Interviewer: The target is an AraC-like ligand binding domain protein from Lactobacillus: MLVDYPAGKRRQGGQADDYLITAISFLEDNFTDPACTISELCQQLGLSRSYIYNLFRNKTERSPQQFLTQLRMDQAKELLASSDLTVQAIAHSVGYNDSFTFSKAFKRYQGLSPKSWRQIKNDGN

The starting antibody Fv, numbered sequentially along each chain, is: VH: QVQLVQSGAEVKKPGASVKVSCKASGYVFYRSLLHWVRQAPGQGLEWMGYINLELYIFKYHQNFKDRVTMTRDTSISTAYMELSRLRSDDTAVYYCARLVIPPSGREAKDYWGQGTTVTVSS VL: DIVMSQSPSSLSASVGDRVTITCKSSQSLYDSKNGNNGFAWYQQKPGKSPKLLIYWASIRKSGVPDRFSGSGSGTDFTLTISSLQPEDFATYYCQQEDLSVTFGQGTKLEIK

Computed backbone of the complex, before any changes:
């Protein structure tokens, strides 16, 4: 979670920063759509996969796919904790066409299945 | 459904500062780029800049560079634009906007706040 | 900055007329890698926020009537309204679609 930085630590974007901001904005704006993929990101920006990979690794210490997965899983965690939506509905709402694929990715990301995660949060653990 | 709701109208004297808020509602994350655009009475749209807090990156148009500060408070899904050393020609409606470039085969989306009128008069 | 120049600044027309508004950019907006132009048209009515009509120069947003069409590529772009309706009297802005957003100065379309 990010908060405002002191004014002296903010930076004005350069060209590499502009590409990264555009790439991140694309992912942040579209991650709930299954059509939002790293291949589509590269196509939309007209940049090679290797350039996008290095840009993300150098600036965020994550691959582009890791960044996209984090956006989807962080939203899924919030929906699991704050709603009665089914796991299938949550999977669709965060950009997965397939609830099985979502559940495996969620378990890898969080350490528990979506169902188990919700159960623990509802029980106050 | 995405909504951007801005703070109310402000009346300020020259030399003061104004801070306009823009709250995102629905399930829209504040992580996206947020643009600020103003419009003086009878005039066109003037882009002021953008902010992305995930990377702690902002870009201000040269006309505002020394007077504008854009910030966000993630705990309440709210972004702020502060303009200092106000002049009478800063009288305008100020908008926050989210302008989405879509994946192939999807539709572009634009989300605008309702606007905040700032009047600077002696 | 990319400069976006609209013509005309204002226009008087009657319901049913065909209207053409042009916009020129100081630099090409064409992206050969994806085949799109980073260019949009917005409509703004008095007291309201702008709203997107056309993006990538020629793609109508859903809900926009088919009497609105966009054309052009590179530096020269056109918005055409084929048969004006009463609700079309507004100000129209062109915009280049980049991180550093630039709007044209606007074209006010008024009832004759």
């Amino acid at each position: 979670m990010l908060v405002d930085y002191p004014a002296g630590k903010r930076r004005q974007g350069g060209q590499a920063d502009d590409y990264l901001i555009t790439a991140i904005s694309f992912l942040e704006d579209n991650f709930t759509d299954p059509a939002c993929t790293i291949s589509e990101l590269c196509q939309q920006l007209g940049l090679s996969r290797s350039y996008i990979y290095n840009l993300f690794r150098n600036k965020t210490e994550r691959s582009p796919q890791q960044f996209l997965t984090q956006l989807r899983m962080d939203q899924a965690k919030e929906l699991l904790a704050s709603s009665d939506l089914t796991v299938q509905a949550i999977a669709h709402s965060v950009g997965y066409n397939d609830s099985f694929t979502f559940s495996k990715a969620f378990k890898r990301y969080q350490g528990l299945s979506p169902k188990s995660w919700r159960q623990i949060k509802n029980d106050g653990n | 459904q995405v909504q951007l709701v801005q703070s109310g109208a402000e009346v300020k004297k020259p030399g003061a500062s104004v801070k306009v808020s823009c709250k995102a509602s629905g399930y829209v994350f504040y992580r996206s780029l947020l643009h600020w655009v103003r419009q003086a009475p009878g005039q066109g749209l003037e882009w002021m800049g953008y902010i992305n807090l995930e990377l702690y990156i902002f870009k201000y148009h040269q006309n505002f560079k020394d007077r504008v500060t854009m910030t966000r408070d993630t705990s309440i899904s709210t972004a702020y634009m502060e303009l200092s050393r106000l002049r009478s020609d800063d009288t305008a409606v100020y908008y926050c906007a989210r302008l989405v470039i879509p994946p192939s085969g999807r539709e572009a989306k634009d989300y605008w706040g309702q606007g905040t009128t700032v009047t600077v008069s002696s | 900055d990319i400069v976006m120049s609209q013509s005309p600044s204002s226009l008087s027309a009657s319901v049913g007329d065909r209207v053409t508004i042009t916009c020129k950019s100081s630099q090409s907006l064409y992206d050969s890698k994806n085949g799109n132009n980073g260019f949009a048209w917005y409509q703004q009515k008095p007291g309201k926020s702008p709203k997107l009509l056309i993006y990538w120069a020629s793609i109508r947003k859903s809900g926009v009537p088919d009497r609105f069409s966009g054309s052009g590529s590179g530096t020269d772009f056109t918005l055409t309204i084929s048969s004006l309706q009463p609700e079309d009297f507004a100000t129209y802005y062109c915009q280049q679609e980049d991180l550093s957003v630039t709007f044209g100065q606007g074209t006010k379309l008024e009832i004759k």

Designer: All structures and effects on binding here are computed predictions, not measurements.

Interviewer: What does light Lys33 to Pro do?

Designer: In CDR-L1, this lysine rests against target Gly46 and hydrogen-bonds to its backbone. The substitution is predicted to be deleterious, so the start remains the baseline. The mutant has no reliable pose; proline cannot donate that bond and may also distort the loop.

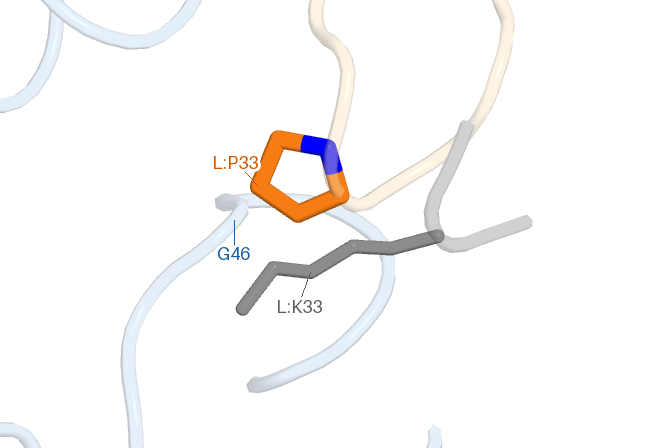
Light Lys33 to Pro near target Gly46, with the old side chain gray, the new orange and the target blue. Only one of the repeated predictions is pictured each time, with dashes for its possible hydrogen bonds; the text follows the consensus of the predictions, so the two can differ.

Interviewer: And heavy Phe29 to Ser?

Designer: This CDR-H1 phenylalanine has no consistent target contact. Serine is predicted to be beneficial and enters the baseline. It touches and hydrogen-bonds to target Glu28, plausibly a better partner for a small hydroxyl than for a ring. The pose also shifts: heavy Gly105 gains a backbone hydrogen bond to target Gln44, while heavy Lys59 loses its salt bridge to target Asp18.

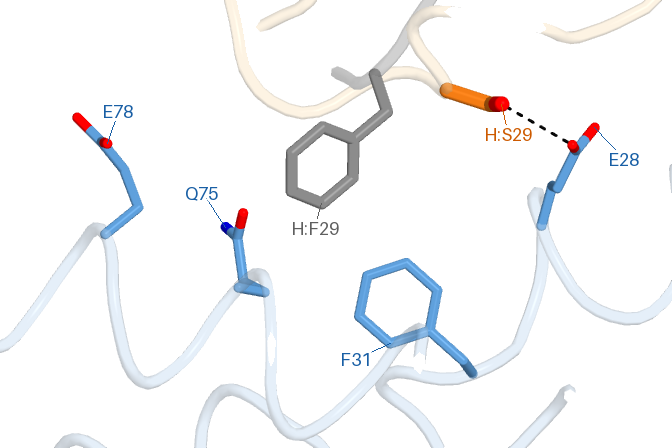
Heavy Phe29 to Ser, with target Glu28, Phe31, Gln75 and Glu78.

Interviewer: What about heavy Tyr56 to Gly?

Designer: This CDR-H2 tyrosine lies against target Tyr5 and Lys9, with backbone hydrogen bonds to target Tyr5 and Arg11. Glycine is predicted to be strongly deleterious, leaving the binding mode uncertain. Losing the ring probably removes packing and loosens the backbone that makes those bonds.

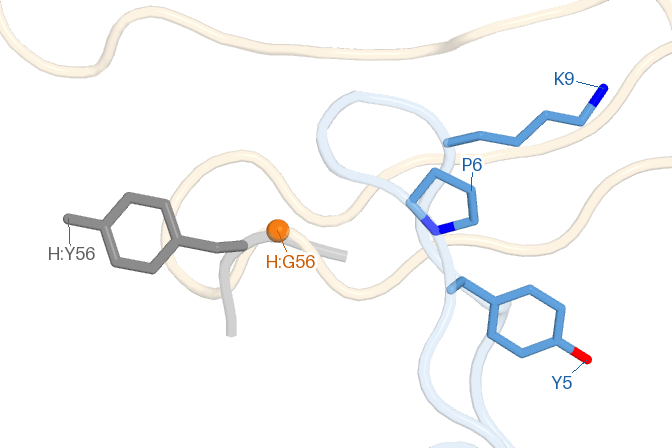
Heavy Tyr56 to Gly, with target Tyr5, Pro6 and Lys9.

Interviewer: How does heavy Ala108 to Gln fare?

Designer: The alanine, in CDR-H3, makes no persistent contact. This mutant is predicted to be strongly beneficial and becomes the baseline. Glutamine makes no lasting contact either, so the effect is presumably indirect, perhaps through loop shape. Elsewhere, heavy Tyr50 gains a hydrogen bond to target Asp18 and heavy Tyr56 settles against target Gly8 and Arg10, though other contacts disappear.

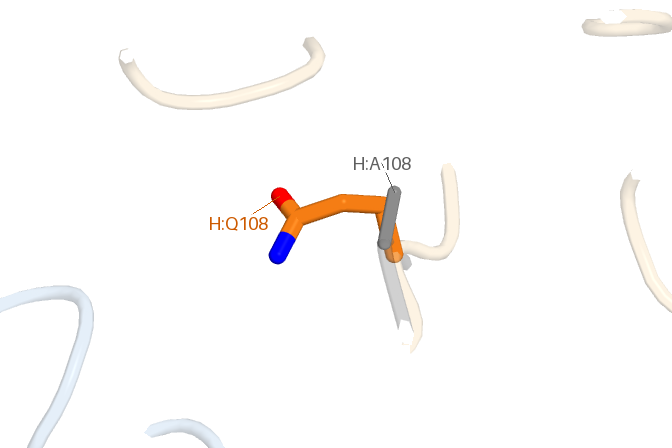
Heavy Ala108 to Gln, with no target residue near enough to draw.

Interviewer: And light Leu99 to Tyr?

Designer: From CDR-L3, the leucine touches target Asp18 and Ile21. The predicted effect is strongly deleterious. Tyrosine keeps those contacts and hydrogen-bonds to target Thr22, but the pose moves, breaking bonds from heavy Ser32 to target Glu28 and heavy Glu54 to target Arg62. Fitting the larger ring seems to cost more than it gains.

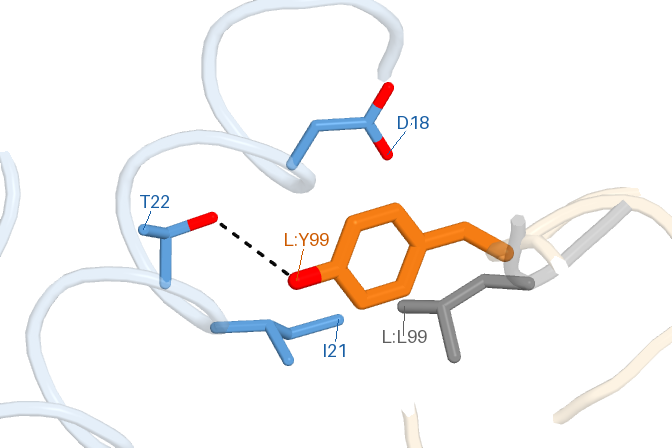
Light Leu99 to Tyr near target Asp18, Ile21 and Thr22, with the old binder overlaid on the new pose.

Interviewer: What happens with heavy Ile57 to Glu?

Designer: This CDR-H2 isoleucine sits against target Arg11 and Asp17. Glutamate is predicted to be strongly deleterious, and no dependable pose emerges. Although it could pair with the arginine, lost nonpolar packing and repulsion from the aspartate probably dominate.

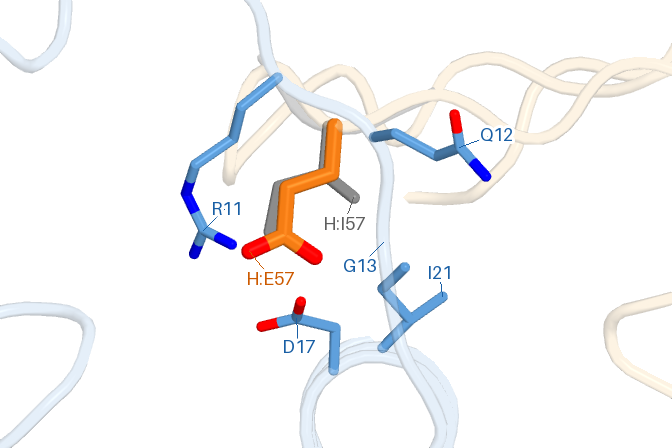
Heavy Ile57 to Glu, overlaid on the baseline pose, near target Arg11, Asp17 and Ile21.

Interviewer: What does light Lys33 to Pro do on the current baseline?

Designer: Here the lysine simply rests on target Gly46. Proline is again predicted to be deleterious. It still touches that glycine, but the antibody docks differently. With no hydrogen bond to lose this time, a constrained loop or the missing charge could better account for both results.

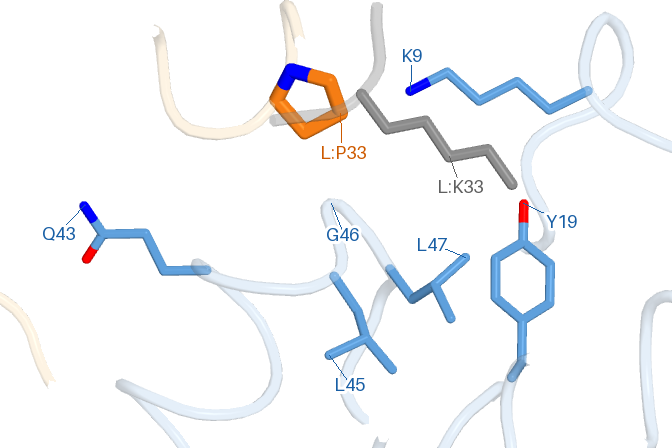
Light Lys33 to Pro, with target Leu45, Gly46 and Leu47 among the neighbors.

Interviewer: And heavy Arg31 to Glu?

Designer: This CDR-H1 arginine forms a salt bridge with target Asp29. Reversing the charge is predicted to be strongly deleterious. The mutant cannot be placed with confidence, likely because an acid now faces target Glu28 and Asp29.

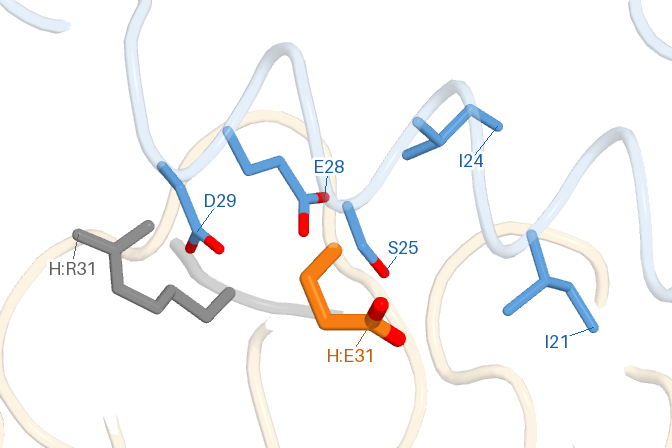
Heavy Arg31 to Glu, overlaid on the baseline pose, near target Ser25, Glu28 and Asp29.

Interviewer: What about its neighbor, heavy Ser32 to Arg?

Designer: The serine hydrogen-bonds to target Glu28 through both backbone and side chain. Arginine is predicted to be strongly deleterious. It leans on that glutamate and bonds to its backbone, but the pose shifts, separating heavy Ile101 from target Phe26 and heavy Pro102 from target Thr22. Small size appears to matter more here than complementary charge.

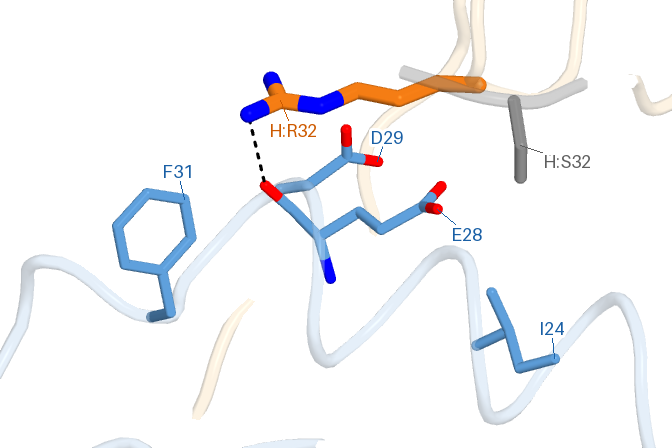
Heavy Ser32 to Arg, with target Ile24, Glu28, Asp29 and Phe31.

Interviewer: How about heavy Gly105 to Ser?

Designer: The backbone of this CDR-H3 glycine hydrogen-bonds to target Gln44. The substitution is predicted to be strongly deleterious, with no trustworthy pose. The loop may need a turn or a close approach that glycine allows and serine hinders.

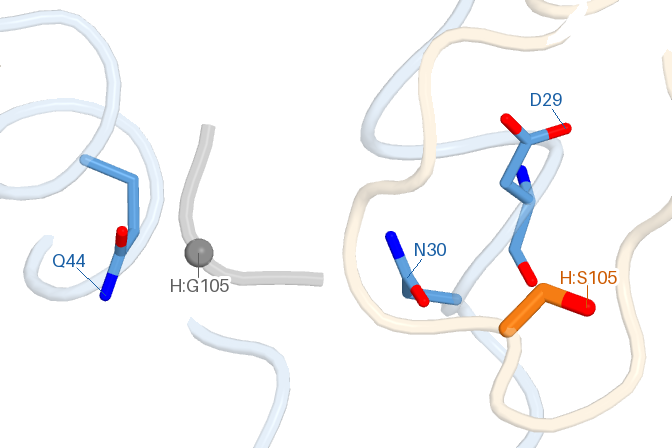
Heavy Gly105 to Ser, overlaid on the baseline pose, near target Asp29, Asn30 and Gln44.

Interviewer: And heavy Asn52 to Asp?

Designer: In CDR-H2, the asparagine lies against target Ile21. Aspartate is predicted to be strongly deleterious, and the docking becomes uncertain. The shape hardly changes, so the likely cost is burying a charge against a hydrophobic side chain.

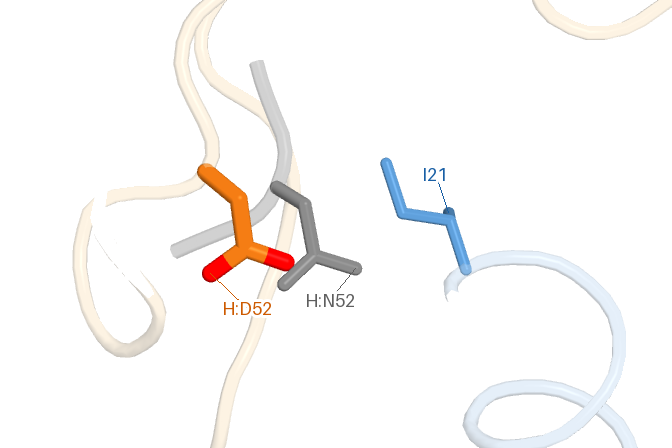
Heavy Asn52 to Asp beside target Ile21.

Interviewer: What does light Leu99 to Arg do?

Designer: The baseline leucine still contacts target Asp18 and Ile21. The prediction is strongly deleterious, without a settled pose. Arginine might pair with the aspartate but, like tyrosine, is probably too large for a spot suited to compact nonpolar packing.

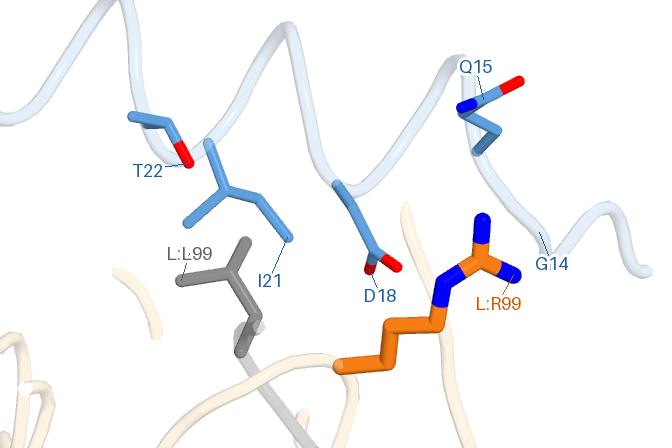
Light Leu99 to Arg near target Asp18, Ile21 and Thr22.

Interviewer: And heavy Arg31 to Val?

Designer: This replaces the arginine paired with target Asp29, and is predicted to be strongly deleterious. No clear binding mode results. Valine is uncharged, which suggests that losing the arginine is costly even without added repulsion.

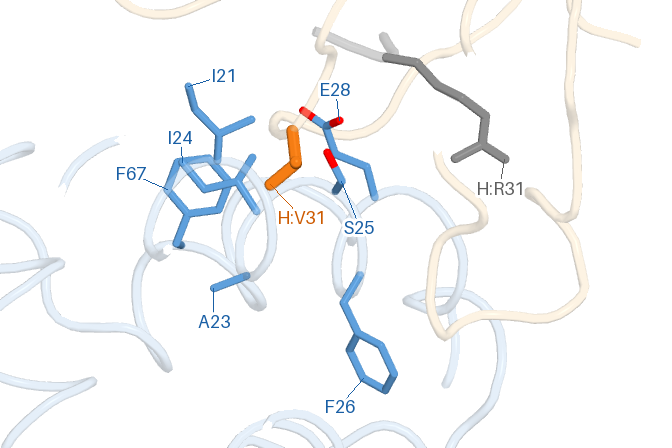
Heavy Arg31 to Val, overlaid on the baseline pose, near target Ile24, Ser25 and Glu28.

Interviewer: What about heavy Arg31 to Tyr?

Designer: The starting point is the same salt bridge to target Asp29. Tyrosine, too, is predicted to be strongly deleterious and leaves the pose in doubt. Bulk and a hydroxyl apparently cannot replace a long, positively charged side chain.

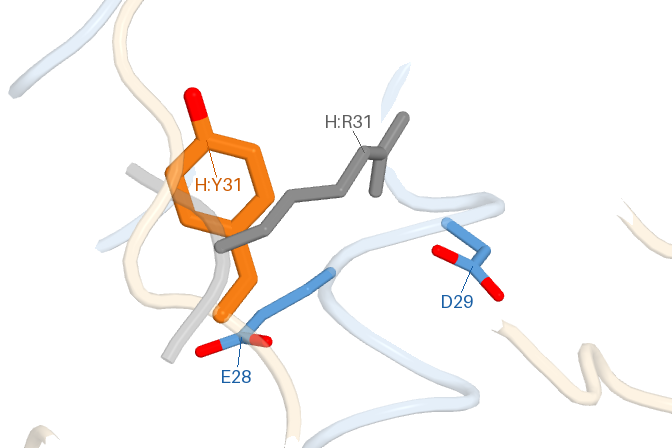
Heavy Arg31 to Tyr, overlaid on the baseline pose, near target Glu28 and Asp29.

Interviewer: And light Asp98 to His?

Designer: This CDR-L3 aspartate only grazes target Asp18. Histidine is predicted to be strongly deleterious. It finds no stable contact, and the shifted pose loses the salt bridges from heavy Arg31 to target Asp29 and heavy Glu54 to target Arg62. The local contacts do not explain that shift.

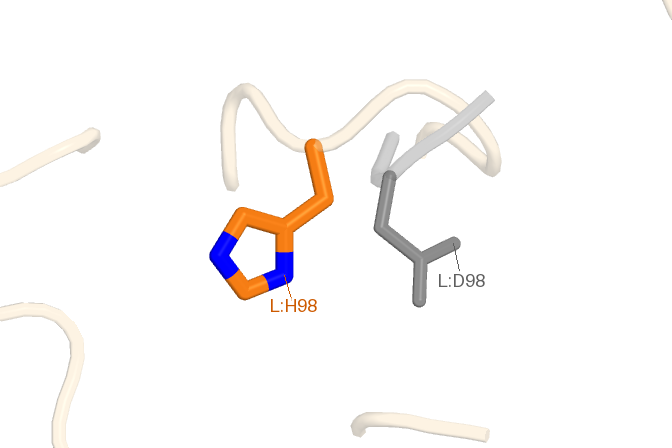
Light Asp98 to His, with no target residue near enough to draw.

Interviewer: Which design ranks best overall?

Designer: The one carrying heavy Phe29 to Ser and heavy Ala108 to Gln. Together they are predicted to be strongly beneficial relative to the start, with a confidently modelled interface. The sequence is: VH: QVQLVQSGAEVKKPGASVKVSCKASGYVSYRSLLHWVRQAPGQGLEWMGYINLELYIFKYHQNFKDRVTMTRDTSISTAYMELSRLRSDDTAVYYCARLVIPPSGREQKDYWGQGTTVTVSS VL: DIVMSQSPSSLSASVGDRVTITCKSSQSLYDSKNGNNGFAWYQQKPGKSPKLLIYWASIRKSGVPDRFSGSGSGTDFTLTISSLQPEDFATYYCQQEDLSVTFGQGTKLEIK

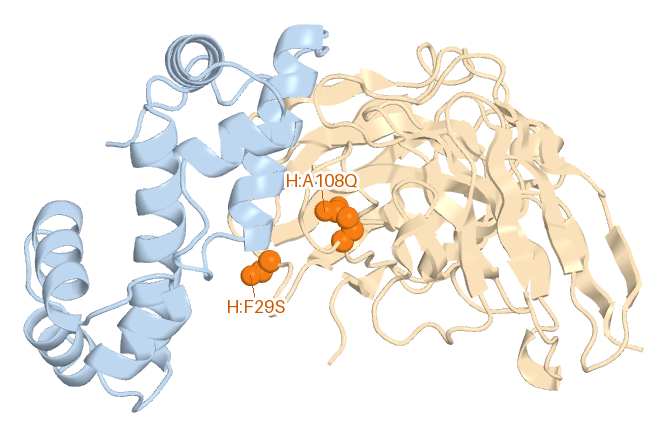
The final complex, with the target pale blue, the binder pale orange, and the heavy Ser29 and Gln108 side chains as orange spheres.

Interviewer: So what does this target want from a binder?

Designer: The predictions favor uncharged packing along the target helix bearing Ile21: heavy Leu33, Tyr50 and Asn52 and light Leu99 surround that residue, while heavy Leu55 covers target Leu20 and Ile24. Heavy Tyr56, Ile57 and Phe58 lay aromatic and aliphatic side chains along the target loop around Arg11, supported by backbone hydrogen bonds.

Complementary charges border this core. Heavy Arg31 meets target Asp29, heavy Lys59 meets target Asp18, heavy Arg106 meets target Asp33 and Glu40, and heavy Glu54 meets target Arg62. Of these, only heavy Arg31 is varied here.

The predictions also favor small residues at heavy 32 and 105. Heavy Ser29, heavy Gln108 and light Asp98 are preferred too, though none holds a firm target contact in the final model. They disfavor acids at heavy 31, 52 and 57, glycine at heavy 56, proline at light 33, and larger side chains at heavy 32 or light 99, where a new local bond can come at the expense of contacts elsewhere.